The target was the mRNA interferase YafO from Gammaproteobacteria, with the sequence: MGVSVTVHKDVEFHEVAIVYAKLLEHWKRTALLPSVFGRDGQWEHNSRTLDSNIYKLHIRMPDEIPWEKYKPQIDRYSDNYLVYVQHWMDSKSFQVISIMSPKAHELAKTSFLTELERRAEEFHSI

The starting binder, a nanobody numbered sequentially along its chain, was: QVQLQESGGGLVQPGGSLRLSCAASGTPEIIVRMGWYRQAPGKERELVASIFMERLTKYAESVEGRFTISRDNVKNTLYLQMNSLKPEDTAMYYCRDMDSKSWGQGTQVTVSS

All structures and outcomes described here were predicted by computation, not measured by experiment.

The first trial combined Glu29Leu in the binder's CDR1 loop with Asp99Lys in CDR3. Glu29 had formed a salt bridge with target Lys69, and Asp99 a hydrogen bond with target Ser35. Against the starting design, the variant lost heavily on predicted affinity and could not be placed reliably on the target. Removing both acidic groups and adding a positive charge may have disfavored binding near Lys69, although the two effects were not separated.

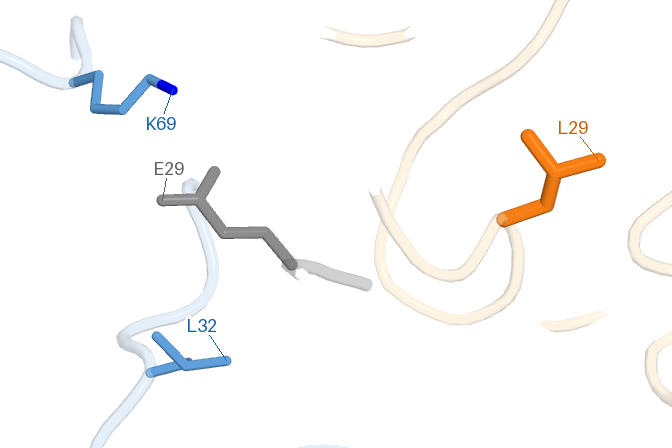
Glu29Leu is overlaid on the earlier pose near target Leu32 and Lys69, with the old side chain gray, the new one orange and target residues blue. In every panel, a dashed line is a polar contact in that particular model; the text goes by what most predictions agree on, which may be fewer bonds.

The second trial, again on the starting design, paired Arg33Thr in CDR1 with Lys58Asn in CDR2. Arg33 had only grazed target Glu64 and Pro66, as Lys58 had target Asp63. When introduced into this binder, the substitutions were predicted to impair binding. No dependable pose emerged. Such faint contacts explained little, though the two positive charges may have offered longer-range attraction to this acidic stretch.

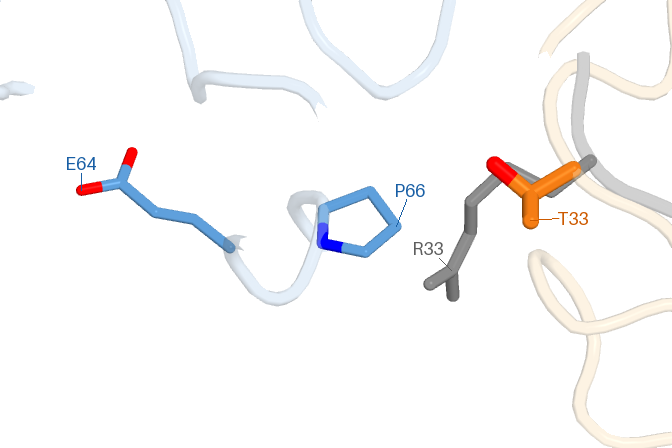
Arg33Thr is shown beside target Glu64 and Pro66.

The third trial joined Arg33Gln, at that same peripheral position, to Phe52Leu in CDR2. Phe52 had nestled among target Val19 and Tyr20, on a helix, and the loop residues Val36 and Pro62. The variant's modelled binding fell far below that of the starting design, and its position on the target was uncertain. Leucine plausibly filled this hydrophobic site less completely than the flat phenyl ring.

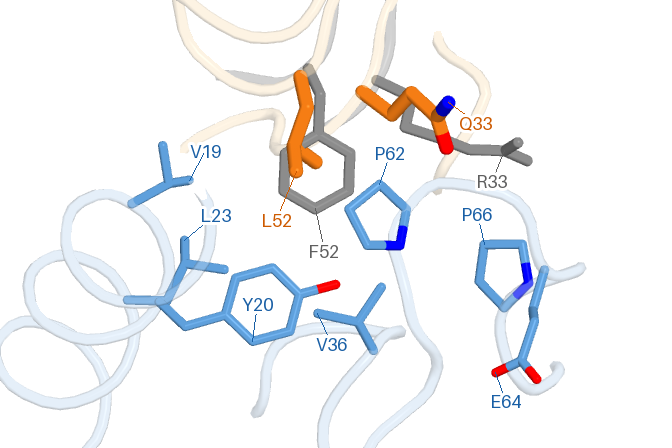
Phe52Leu and Arg33Gln are shown with target residues including Val19, Tyr20, Pro62 and Glu64.

In the fourth trial, Phe52Tyr added a hydroxyl to the ring in that site, while Lys58Thr shortened the side chain near target Asp63. With both applied, binding was expected to weaken sharply relative to the start. The new contacts could not be established. A hydroxyl is costly to bury without a hydrogen-bonding partner, which offered one explanation, but the loss of Lys58 may also have contributed.

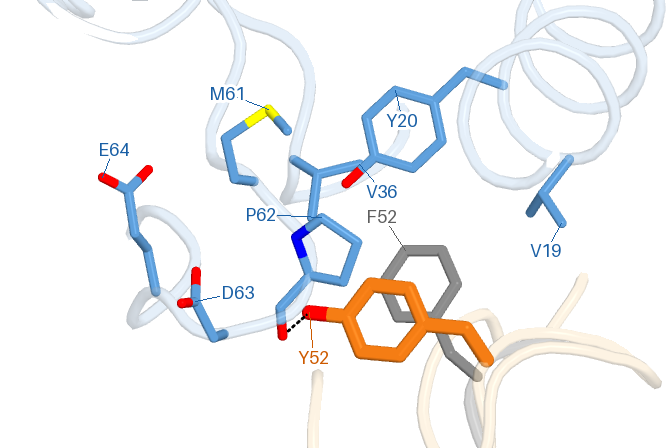
Phe52Tyr is shown among target residues including Val19, Tyr20, Val36 and Pro62.

The fifth trial introduced Glu29Tyr and Asp99Glu, replacing the partners of target Lys69 and Ser35, respectively. As modelled, the pair appeared to enhance binding over the starting design, and the variant became the current lead. Tyr29 gave up the salt bridge but lay against target Leu32 as well as Lys69, while Glu99 kept the hydrogen bond to Ser35. An aromatic ring can cover both a leucine and the hydrocarbon stem of a lysine, which may have helped, although neither substitution was tested alone.

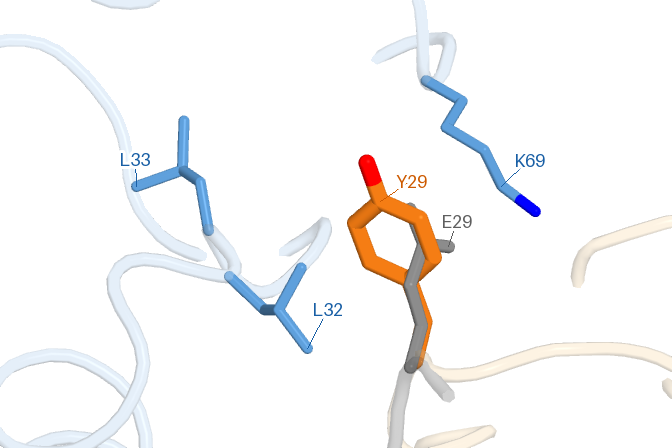
Glu29Tyr is shown with target Leu32, Leu33 and Lys69.

The sixth trial added Val32Ser in CDR1 and Arg55Trp in CDR2. Val32 had rested on target Leu23, while Arg55 had lain along target Ile18 and Val19 and formed a salt bridge with Glu15. Against the current lead, the variant lost by a wide margin on computed affinity, with no trustworthy binding geometry. Serine probably made a poor neighbor for Leu23, and the rigid indole may have fitted badly where a flexible chain had been.

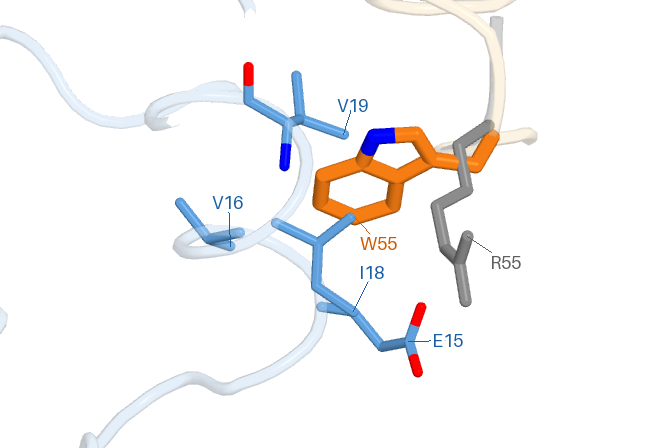
Arg55Trp is overlaid on the earlier pose beside target Glu15, Val16, Ile18 and Val19.

The seventh trial combined Arg55Phe, at the same helix contact, with Thr27Ser in CDR1, where threonine had just brushed target Lys69. Introduced into the current lead, these substitutions severely impaired predicted binding and left the arrangement of the complex unresolved. Because the change at position 27 was small and peripheral, the likelier cause was an aromatic ring at position 55, as suspected for tryptophan.

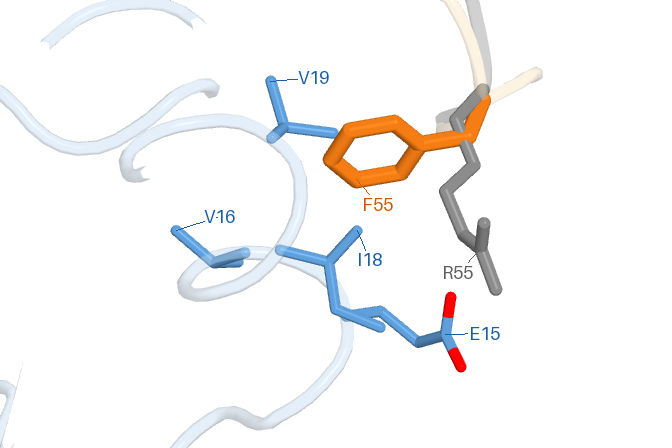
Arg55Phe is overlaid on the earlier pose beside target Glu15, Val16, Ile18 and Val19.

The eighth trial applied Arg33Gln and the reversion Glu99Asp. In the current lead, Arg33 donated a hydrogen bond to the backbone of target Pro62, and Glu99 bonded to target Ser35. The variant's predicted binding roughly paralleled that of the current lead, which was retained. Gln33 only skimmed Pro62, whereas Asp99 preserved the bond to Ser35. Elsewhere, binder Tyr29 gained contact with target Leu33, and binder Leu56 lost its packing against target Glu15 and Val16. Either acid therefore seemed serviceable at position 99, and the Arg33 bond dispensable, though gains and losses may have cancelled.

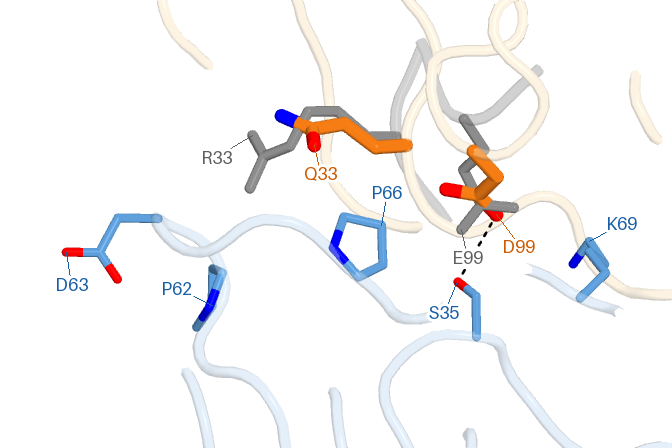
Glu99Asp and Arg33Gln are shown with target residues including Ser35 and Pro62.

The ninth trial made two CDR2 substitutions, Met53Val and Leu56Glu. Met53 had contacted target Val19 and Leu23, and Leu56 had covered target Glu15, Val16, Val19 and Pro62. With these applied, binding was expected to be much weaker than in the current lead. No convincing pose was obtained. Glutamate would bring a negative charge onto a largely nonpolar patch beside Glu15, probably a harsher change than exchanging one hydrophobic residue for another at position 53.

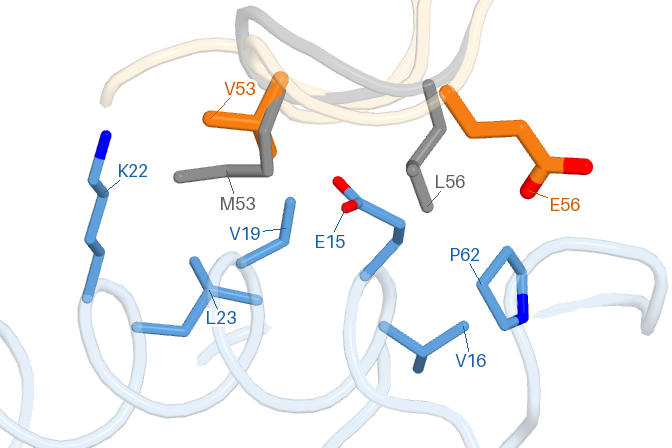
Met53Val and Leu56Glu are overlaid on the earlier pose near target residues including Glu15, Val19, Leu23 and Pro62.

The tenth trial paired Phe52Leu with Met53Leu, altering adjacent binder residues that had both leaned on target Val19. In the model, the pair appeared to impair binding greatly compared with the current lead, and the interface could not be defined. Both variants carrying Leu52 had now fared badly, suggesting that hydrophobicity without the ring's shape was insufficient, although each carried a second substitution.

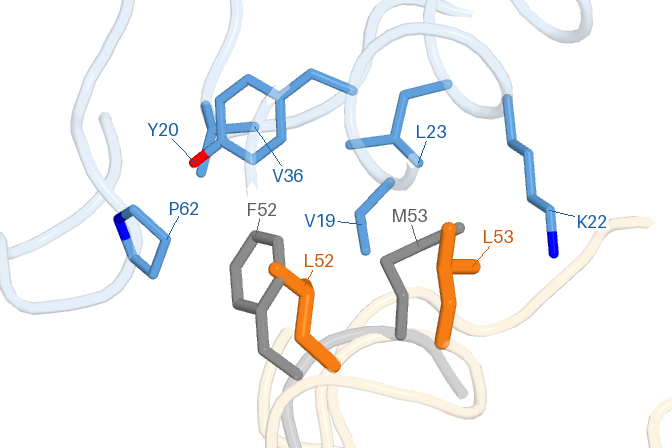
Phe52Leu and Met53Leu are shown with target residues including Val19, Tyr20, Leu23 and Pro62.

The eleventh trial tested Val32Ile and, in CDR2, Glu54Asp. Val32 had touched target Leu23, and Glu54 had formed a salt bridge with target Lys22. Against the current lead, the variant won on predicted affinity, and both substitutions were carried forward. Ile32 made only light contact with target Leu23, Ser35 and Val36, and Asp54 maintained the salt bridge. These contacts did not clearly account for the gain. Isoleucine may have reached further across the surface, or the shorter aspartate may have sacrificed less flexibility on pairing with Lys22.

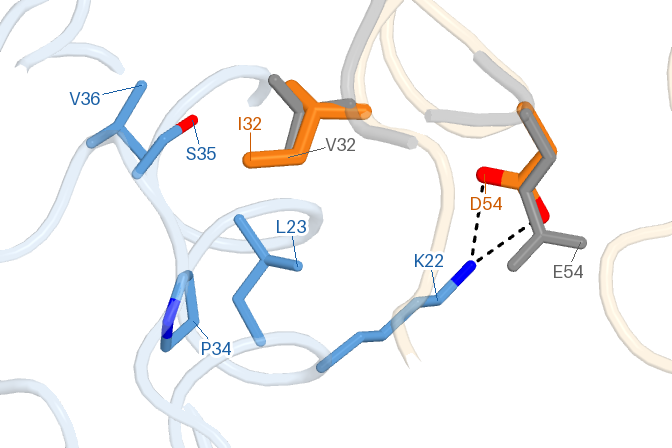
Val32Ile and Glu54Asp are shown with target Lys22, Leu23, Pro34, Ser35 and Val36.

The twelfth trial introduced Arg55Tyr and Leu56Tyr. Arg55 still engaged target Glu15, Ile18 and Val19, while Leu56 lay against target Glu15, Val16 and Pro62. When placed in the current lead, the tyrosines impaired computed binding. Tyr55 contacted Glu15 and Val19 without a salt bridge, and Tyr56 sat on Val16 and Pro62, hydrogen bonding to the Val16 backbone. Binder Phe52, however, lost its packing against Val19. The two bulky rings may thus have disturbed the neighboring fit by more than the new bond repaid.

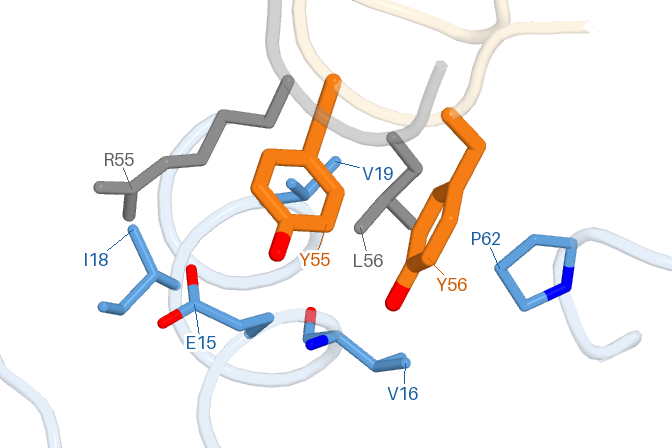
Leu56Tyr and Arg55Tyr are shown with target Glu15, Val16, Ile18, Val19 and Pro62.

In the thirteenth trial, Phe52Gly removed the ring lying against target Val19, Tyr20 and Pro62, and Arg55Ser shortened the partner of target Glu15. The variant's predicted binding greatly underperformed that of the current lead, and no reliable complex was found. Glycine would leave the hydrophobic site empty and loosen CDR2, which could explain the result whatever serine contributed.

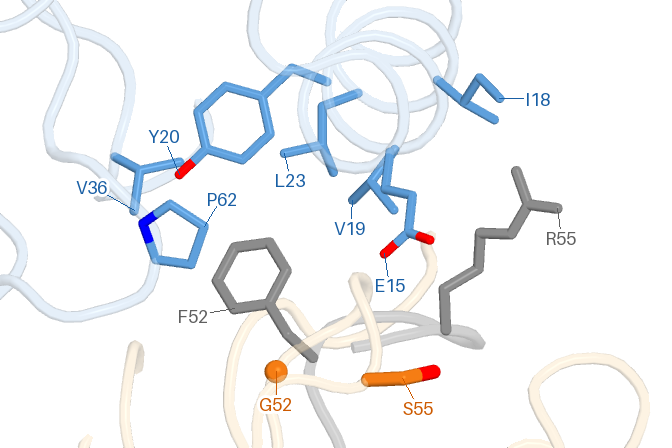
Phe52Gly and Arg55Ser are shown with target residues including Glu15, Val19, Tyr20 and Pro62.

The fourteenth trial enlarged the same ring through Phe52Trp and added Met53Leu at the contact with target Val19 and Leu23. With both applied to the current lead, binding was expected to weaken drastically. Trp52 nevertheless touched target Val19, Tyr20, Val36 and Pro62, and Leu53 reached target Val19, Lys22 and Leu23. The losses lay in CDR1, where Pro28 no longer packed against target Leu32, nor Ile30 against target Leu23, and Arg33 lost its bond to the Pro62 backbone. The larger ring, perhaps together with leucine, may have shifted the binder enough to unseat that loop.

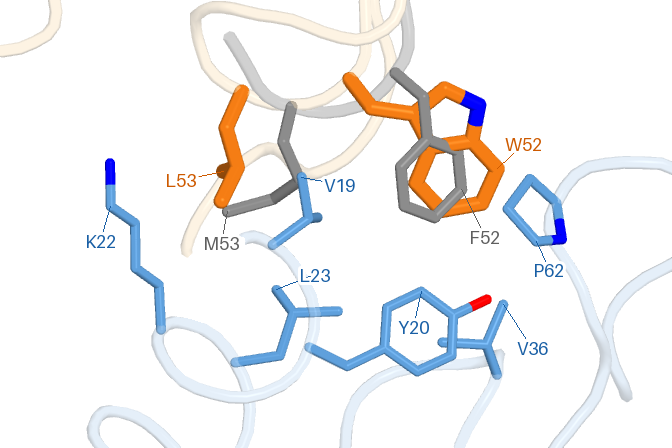
Phe52Trp and Met53Leu are shown with target residues including Val19, Tyr20, Leu23 and Val36.

The fifteenth trial combined Arg55Gly with Leu56Ile, changing two binder residues that had flanked target Glu15. As modelled, they appeared to leave binding far poorer than in the current lead. Without a credible pose, the cause remained uncertain. Glycine may have made CDR2 too flexible, and isoleucine, which branches closer to the backbone than leucine, may have fitted poorly against target Val16 and Pro62.

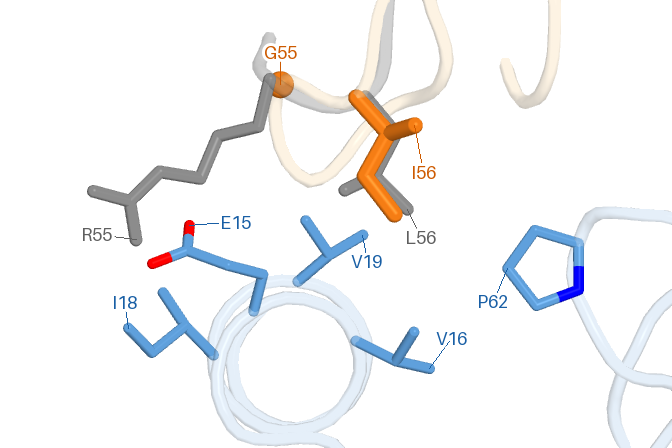
Leu56Ile and Arg55Gly are overlaid on the earlier pose near target Glu15, Val16, Ile18, Val19 and Pro62.

The sixteenth trial paired Met53Val with Arg55Ala. Met53 had rested on target Val19 and Leu23, and Arg55 had supplied the salt bridge to target Glu15. Against the current lead, the variant won on predicted affinity and replaced it. Val53 kept both hydrophobic contacts, while Ala55 scarcely reached Glu15 and Val19. The salt bridge was therefore not essential in this setting. Compact side chains may have seated the loop more easily, with alanine avoiding both aromatic bulk and the flexibility of glycine. The result also pointed to Leu56Glu as the main liability in the ninth trial.

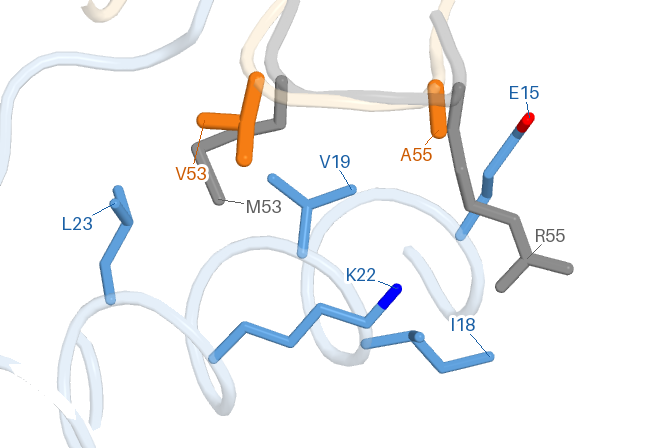
Met53Val and Arg55Ala are shown with target Glu15, Ile18, Val19, Lys22 and Leu23.

This variant was the best design overall, with a confidently modelled interface and far better predicted binding than the start. It carried Glu29Tyr, Val32Ile, Met53Val, Glu54Asp, Arg55Ala and Asp99Glu, giving the sequence: QVQLQESGGGLVQPGGSLRLSCAASGTPYIIIRMGWYRQAPGKERELVASIFVDALTKYAESVEGRFTISRDNVKNTLYLQMNSLKPEDTAMYYCRDMESKSWGQGTQVTVSS

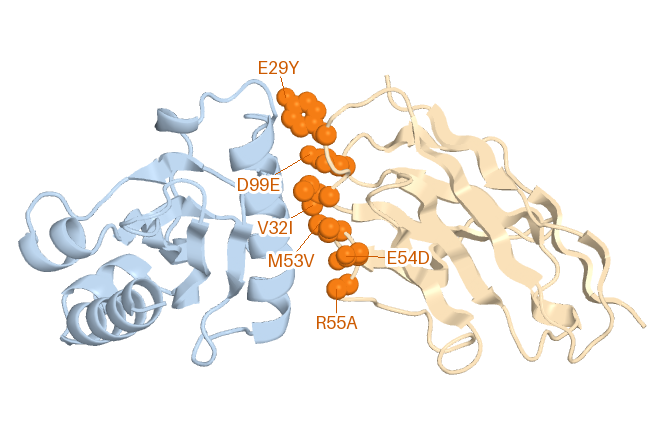
The final complex is shown with the target pale blue, the binder pale orange and the substituted side chains as orange spheres.

Taken together, the predictions favored closely fitted hydrophobic side chains over the target's helical surface at Val16, Val19, Tyr20 and Leu23 and over the adjacent Pro62. In the binder's CDR2, this meant phenylalanine at 52, a modest nonpolar residue such as valine at 53, and leucine at 56. CDR1 extended the contact, with Pro28 and Tyr29 on target Leu32, Ile30 on target Leu23 and His26, and Ile32 on target Leu23 and Val36. The favored polar contacts were an acid at 54 for target Lys22 and another at 99 for target Ser35, while binder Arg33 supplied an apparently replaceable bond to the target backbone.

The predictions disfavored every variant that replaced binder Phe52 or Leu56, as well as those with serine at 32, lysine at 99 or a replacement for Lys58. Position 55 accommodated arginine or alanine, whereas variants with an aromatic residue, glycine or serine there fared poorly. Because all substitutions were made in pairs, these preferences for individual positions remained inferences.